User: How does a small helical protein grip a shallow surface where exposed hydrophobic side chains lie among polar loops? The target is a CUB domain of rat cubilin.

Target sequence: CGGTLLGDEGIFTNPGFPDSYPNNTHCEWTIVAPSGRPVSVGFPFLSIDSSGGCDQNYLIVFNGPDANSPPFGPLCGINTGIAPFYASSNRVFIRFHAEYTTRLSGFEIMWSS

Starting binder, 72 residues: QELTLEEIYRLNAARNMASKSPEEIREMWRFMRKALERAMERLRKRNTPSAARILRIIRLQYDMLKYLVENQ

Modelled complex:
Amino acid sequence: CGGTLLGDEGIFTNPGFPDSYPNNTHCEWTIVAPSGRPVSVGFPFLSIDSSGGCDQNYLIVFNGPDANSPPFGPLCGINTGIAPFYASSNRVFIRFHAEYTTRLSGFEIMWSS
Amino acid sequence: QELTLEEIYRLNAARNMASKSPEEIREMWRFMRKALERAMERLRKRNTPSAARILRIIRLQYDMLKYLVENQ
Repeated sequence: CGGTLLGDEGIFTNPGFPDSYPNNTHCEWTIVAPSGRPVSVGFPFLSIDSSGGCDQNYLIVFNGPDANSPPFGPLCGINTGIAPFYASSNRVFIRFHAEYTTRLSGFEIMWSS
Repeated sequence: QELTLEEIYRLNAARNMASKSPEEIREMWRFMRKALERAMERLRKRNTPSAARILRIIRLQYDMLKYLVENQ
């Protein structure tokens, strides 16, 4: 899971979607849109187990090309109806970390520019 | 005993959208409408119990945004 995502729009999901992600899952994506086109990130489905807080399972969206960029998150729990994240540039880095999964955990994430 | 899973997702969506201005709701709808429609279509075609459950949750989001935009 993970990798570089090129283009002006797309989607990605947890491994095994629409089933839940595996235990001990770690994925990282770098979105690269055309130069001069800021990325918007939306969350059609985002549910991440939070029974132990956001330390064990979380998603972070970074406003830039890597984890040194300003973070948005960590996101965990039920995230129905949350607003899109509007990046300042054509690059977004997204990290997903999960030690364990639960019954209806998972995500589908979209971006456009 | 407990709220159903769908009831929990509905309450969460209502809370998140209640904090948003009408302009923010319109922008969310403009940005998300097609993505939600495409996600629902993919999940409908998948036709598994997991897909059906997630489809219902995405539909809750879709219907709520549509309602809020139409009732500004």

Expert: It has to cover the nonpolar patches while accommodating the polar groups around them. Here, binder helix 1 lies along target Ile78 and Thr80, helix 2 crosses Pro84, Met110 and Pro44, and helix 3 meets Phe17, Pro18 and Phe45. All structures and binding outcomes here are computed predictions, not measurements.

User: Does A13L+F31W weaken or strengthen predicted binding?

Expert: Neither; it's about steady. Binder Leu13 touches target Thr80 as alanine does, adding a backbone hydrogen bond. Binder Trp31 covers the phenylalanine's patch and also reaches target Tyr86, but binder Met32 loses target Gly42 and Pro44. The gains and losses may cancel, and the starting design stays.

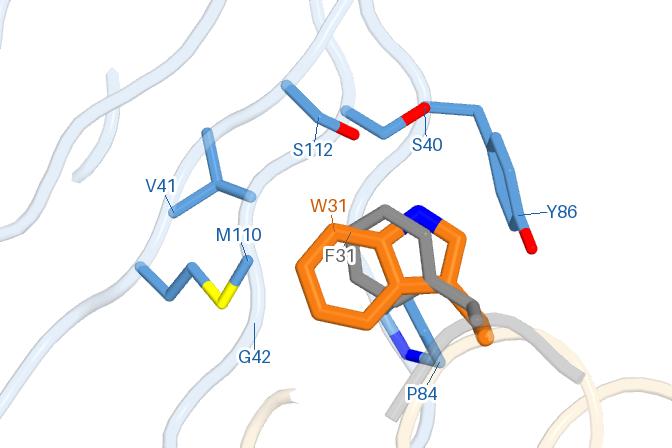
F31W near target Ser40, Pro84, Tyr86 and Met110, with the old side chain gray, the new one orange and target residues blue. The close-ups each come from a single predicted structure, whose polar contacts are dashed; the text follows the consensus of the predictions, so the two can differ.

User: After N12K+I58M, does predicted binding go down?

Expert: No, it goes up. Binder Lys12 still rests on target Ile78 but gives up asparagine's hydrogen bonds to the Ile78 and Thr80 backbone. In helix 3, Met58 keeps target Pro44 and trades Phe45 for Glu108. Unbranched methionine may fit more easily than isoleucine, though neither mutation is isolated. This becomes the best design so far.

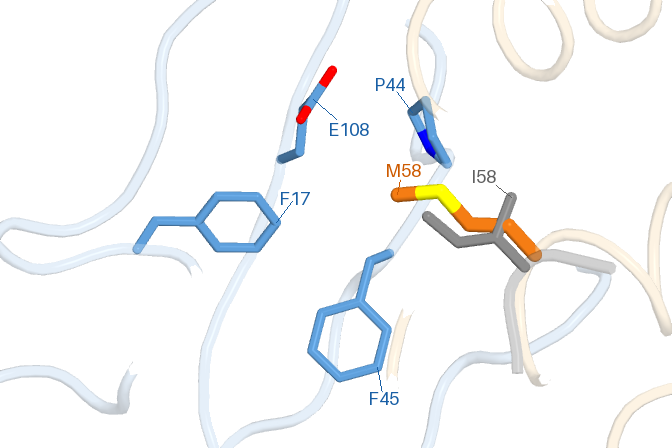
I58M near target Phe17, Pro44, Phe45 and Glu108.

User: What does R38N+L43F+S50A do to predicted affinity?

Expert: It lowers it sharply. Binder Asn38 exchanges arginine's salt bridge to target Glu9 and contact with Met110 for Ile11 packing and a hydrogen bond to Glu108. Binder Phe43 loses leucine's hold on target Phe17 and Pro18, and Ala50 lacks the hydroxyl that bonds to target Asp19. Loosening that end of the interface plausibly costs binding, so the mutant is dropped.

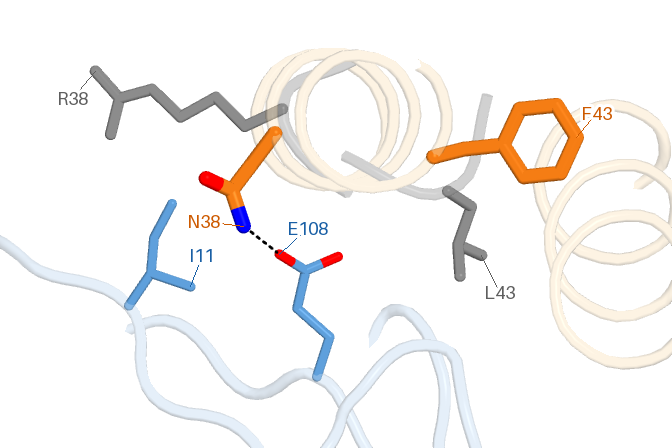
R38N and L43F with target Ile11 and Glu108, the old binder laid onto the new pose.

User: Is modelled binding worse or better with T48S+S50V+M58F?

Expert: Far worse, with no reliable placement on the target, so it is discarded. Binder Thr48, in a loop, only grazes target Pro18. Valine at 50 cannot make serine's hydrogen bond to target Asp19, and a rigid ring at 58 might crowd target Pro44. Those remain guesses.

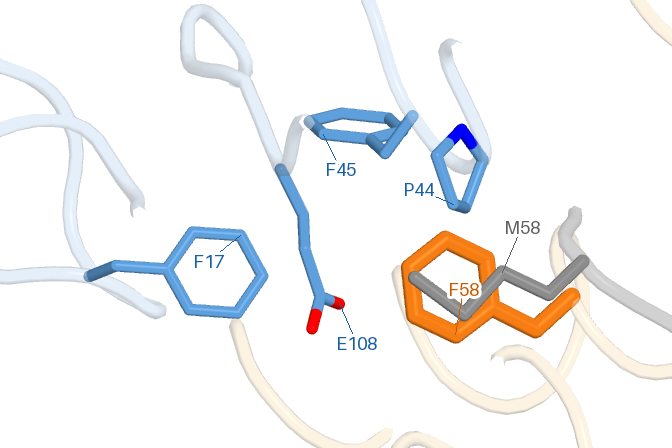
M58F near target Phe17, Pro44, Phe45 and Glu108.

User: Does M28N+R46Q improve the predicted fit?

Expert: No, predicted binding worsens greatly, and both mutations are left behind. Binder Asn28 still touches target Ala83 and Pro84, and Gln46 still touches target Pro18, so the contacts don't explain it. Asparagine's polar amide may suit that nonpolar pair less well than methionine does.

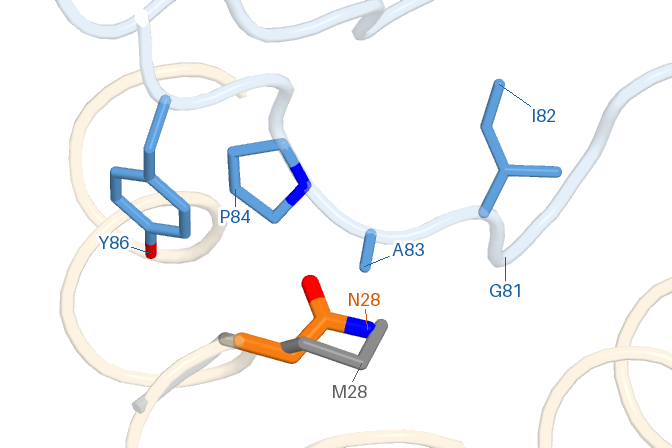
M28N near target Ala83, Pro84 and Tyr86.

User: Quick check on A39E+A51V: predicted gain, loss or wash?

Expert: A large loss, without a trustworthy bound structure. The binder's alanines sit against target prolines, Ala39 on Pro44 and Ala51 on Pro18. Larger side chains may not fit, and glutamate would bring negative charge near target Glu108. Both alanines stay.

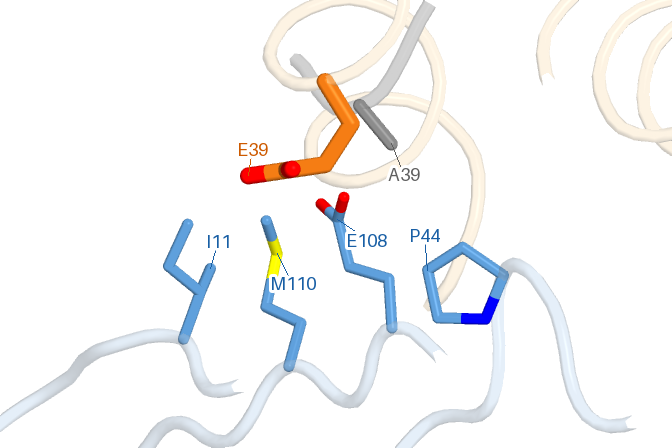
A39E near target Pro44, Glu108 and Met110, the mutant laid onto the earlier design's pose.

User: Does L5M+A13G strengthen or weaken binding in the model?

Expert: It weakens it, so it isn't kept. Binder Met5 meets target Leu104 just as leucine does, but Gly13 hardly reaches target Thr80, and binder Gln61 loses its packing on Thr80 and Gly81. Glycine removes a methyl group and tends to destabilize helices, which could loosen this region.

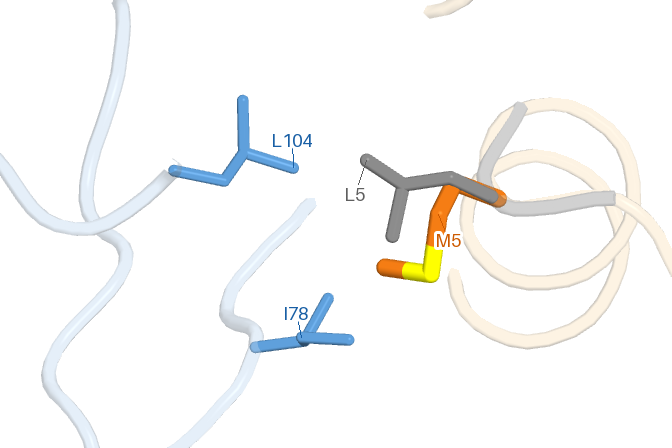
L5M near target Ile78 and Leu104.

User: With A39S+I54L, is binding expected to fall?

Expert: Yes, steeply. Binder Ser39 swaps alanine's Pro44 contact for a hydrogen bond to target Glu108, while neighboring Arg38 loses target Glu9 and Met110. Binder Leu54 touches the same target Phe17, Pro18 and Phe45 as isoleucine. The new bond may not repay the lost contacts, or leucine's shape may fit less well. Neither mutation carries forward.

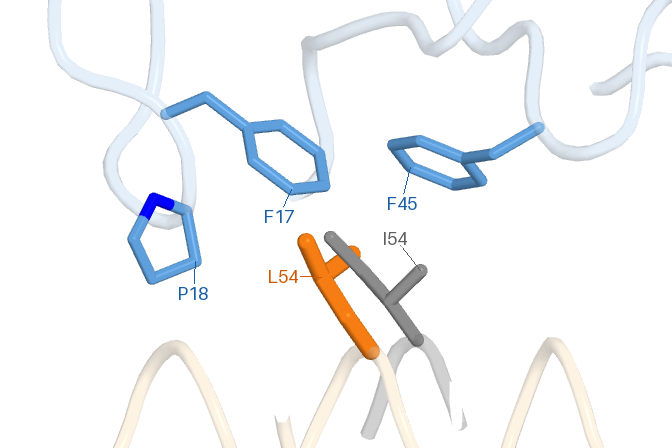
I54L near target Phe17, Pro18 and Phe45.

User: What does I8E+Q61Y do to computed affinity?

Expert: It raises it. Binder Ile8 only brushes target Ile78, whereas Glu8 packs against it and forms a salt bridge with target Arg103. In helix 3, Tyr61 forfeits glutamine's hydrogen bonds to the target Pro44 and Gly81 backbone but still covers Thr80 and Gly81. Charge pairing and a broad ring over the loop could both help. This is now the best design so far.

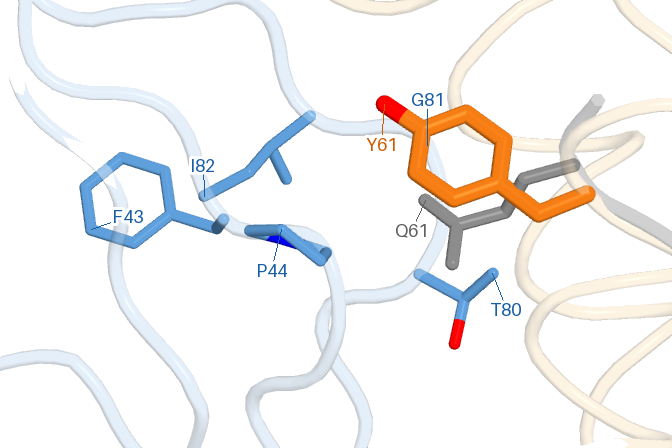
Q61Y near target Pro44, Thr80, Gly81 and Ile82.

User: Is predicted binding better or worse with F31L+L36F?

Expert: Much worse, and no dependable pose emerges. Binder Phe31 spans target Ser40, Val41, Gly42 and Pro84, while Leu36 rests on Pro44. Leucine might cover the first patch poorly, or phenylalanine might overfill the second. The pair is set aside.

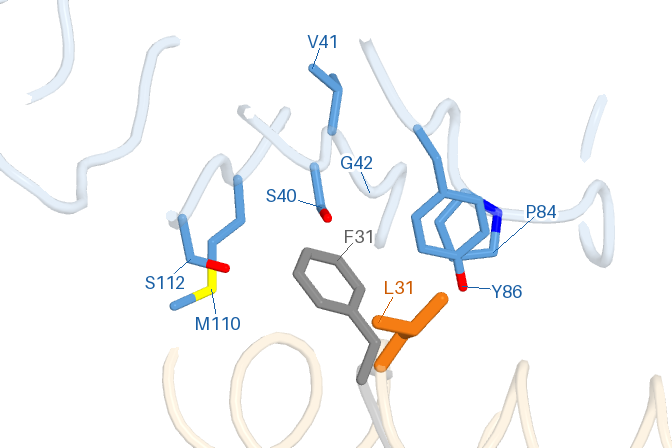
F31L near target Ser40, Val41, Gly42 and Pro84, the mutant laid onto the earlier design's pose.

User: Does Y9A+E27H+F31M improve modelled complementarity?

Expert: Yes, predicted binding improves, even though binder Ala9 gives up tyrosine's hydrogen bond to target Ser47 and most of its packing. Binder His27 adds a hydrogen bond to target Tyr86, which glutamate only touches. Binder Met31 keeps target Ser40, Val41 and Pro84, trading Gly42 for Met110.

Binder Leu5, Lys12 and Asn16 also gain contacts with the target's Ile78 loop, perhaps because helix 1 settles differently without the ring. The three mutations share the credit and enter the best design so far.

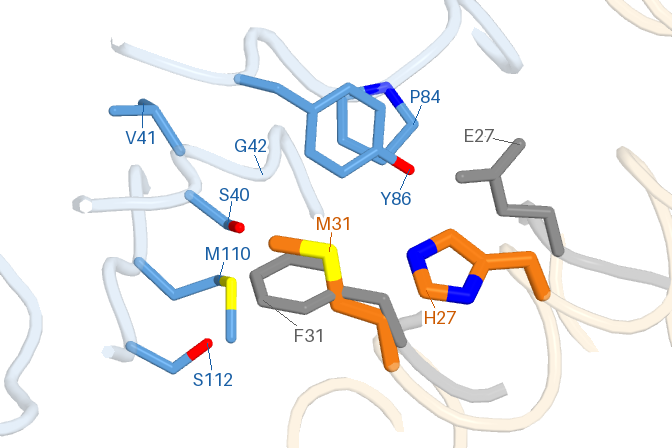
F31M and E27H near target Ser40, Pro84, Tyr86 and Met110.

User: And M28S+A39P: gain, loss or wash in the prediction?

Expert: A heavy loss, with the binder docking differently. Binder Ser28 leaves methionine's partners, target Ala83 and Pro84, and only skims Thr80 and Gly81. Binder position 39 moves from the edge of target Glu108 to Pro84. Proline may distort helix 2, and serine offers little nonpolar surface. Neither is retained.

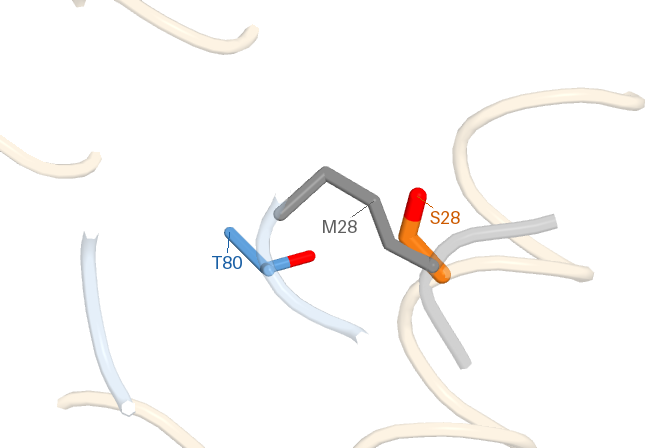
M28S with target Thr80, the old binder laid onto the new pose.

User: Does L5D+A9Y+A13Q weaken or strengthen expected binding?

Expert: It weakens it greatly and is dropped. Binder Tyr9 regains target Phe45 and its Ser47 hydrogen bond, and Gln13 bonds to target Thr80. But binder Asp5 loses Ile78 and puts a charge against hydrophobic Leu104. Binder Glu8 also loses its salt bridge to target Arg103, which now has binder Arg53 nearby. These unfavorable charges may outweigh the added bonds.

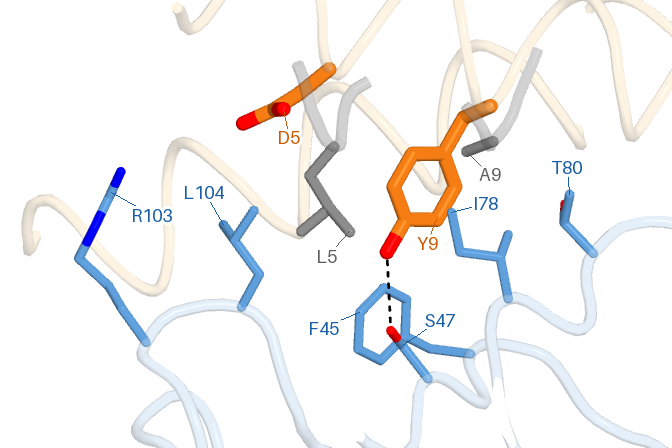
A9Y and L5D near target Phe45, Ser47, Ile78, Arg103 and Leu104.

User: Does predicted binding drop after A9P+A51R?

Expert: Yes, a long way, leaving no credible complex, so it isn't adopted. Binder Ala9 only lightly touches target Ile78 and Thr80, but proline there could disrupt helix 1. Arginine at 51 may be too large for alanine's place against target Pro18, as valine may be, though neither appears alone.

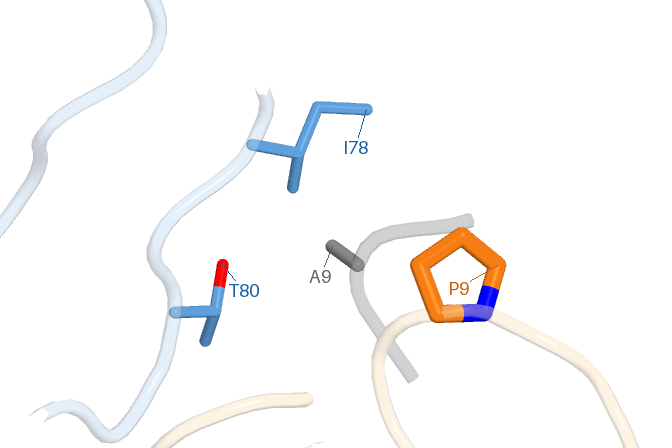
A9P near target Ile78 and Thr80, the mutant laid onto the earlier design's pose.

User: How does H27M+R53M+I54Y affect predicted affinity?

Expert: It lowers it severely, and the binding mode is unresolved. Methionine at binder 27 cannot reproduce histidine's hydrogen bond to target Tyr86, and at 53 it removes a charge beside target Leu104. Tyrosine may be too bulky for Ile54's seat among target Phe17, Pro18 and Phe45. The best design so far stands.

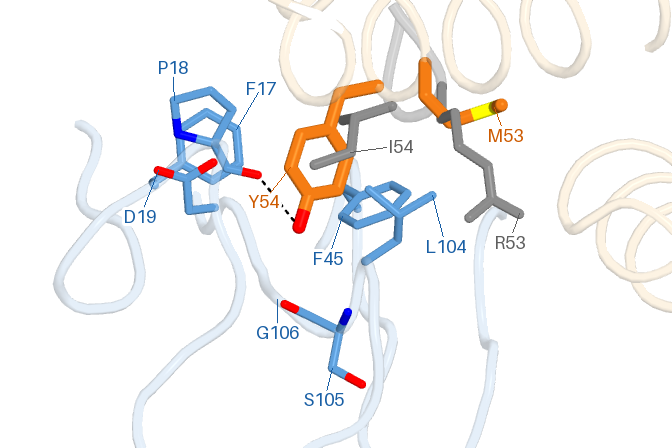
I54Y and R53M near target Phe17, Pro18, Phe45 and Leu104.

User: Is computed binding worse or better with M32L+L36F+I54F?

Expert: Far worse, in a different pose, so it is discarded. Binder Leu32 moves from target Gly42, Phe43 and Pro44 to Phe45, Ile78 and Asn79, and Phe36 moves from Pro44 to Thr80. Binder Phe54 abandons the Phe17 patch for the one around Pro84 and Met110. The original arrangement may lack room for these rings.

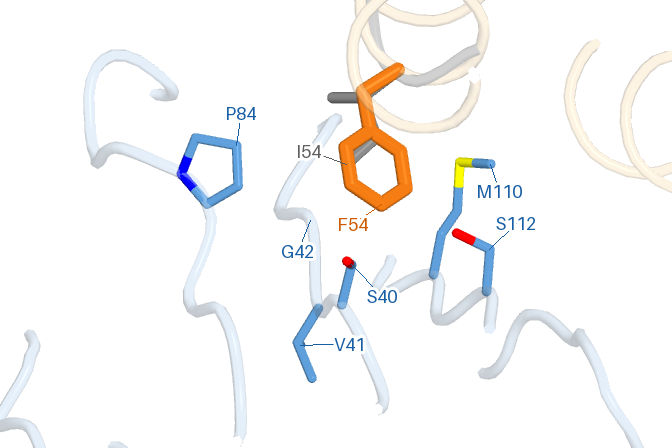
I54F near target Ser40, Pro84 and Met110, the old binder laid onto the new pose.

User: Which design comes out best, and what does this target want?

Expert: The best carries I8E+Y9A+N12K+E27H+F31M+I58M+Q61Y, with a confidently modelled interface and far better predicted binding than the start.

Final sequence: QELTLEEEARLKAARNMASKSPEEIRHMWRMMRKALERAMERLRKRNTPSAARILRIMRLYYDMLKYLVENQ

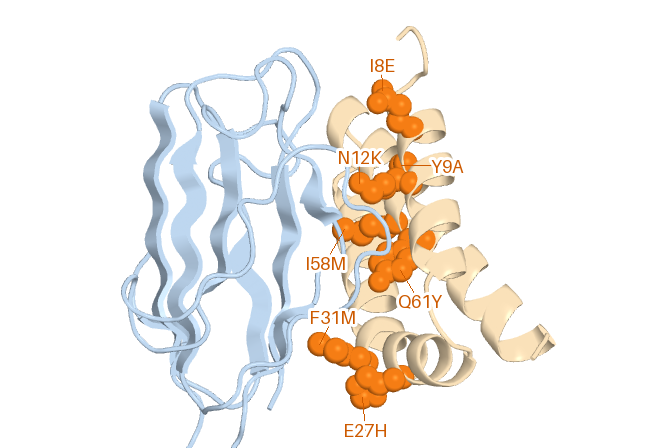
The final complex, with the target pale blue, the binder pale orange and side chains that differ from the start as orange spheres.

The predictions favor a largely aliphatic center. Binder Met28 and Met31 cover target Pro84; Met32, Leu36 and Met58 surround Pro44; and Leu43 and Ile54 meet Phe17 and Pro18, with Ile54 and Ile57 on Phe45. Binder Leu5 covers target Ile78 and Leu104, while the Tyr61 ring lies over Thr80 and Gly81.

Around this, they favor matched polar partners: binder Glu8 with target Arg103, Arg42 with Glu108, His27 with Tyr86, Ser50 with Asp19, and Lys12 and Asn16 with the Ile78 and Thr80 backbone.

They favor keeping alanine at binder 39 and 51 and avoiding helical prolines or glycines, polar replacements at 5 and 28, and aromatic rings at 36, 54 and 58. Because every mutant combines changes, these preferences for individual positions remain inferences.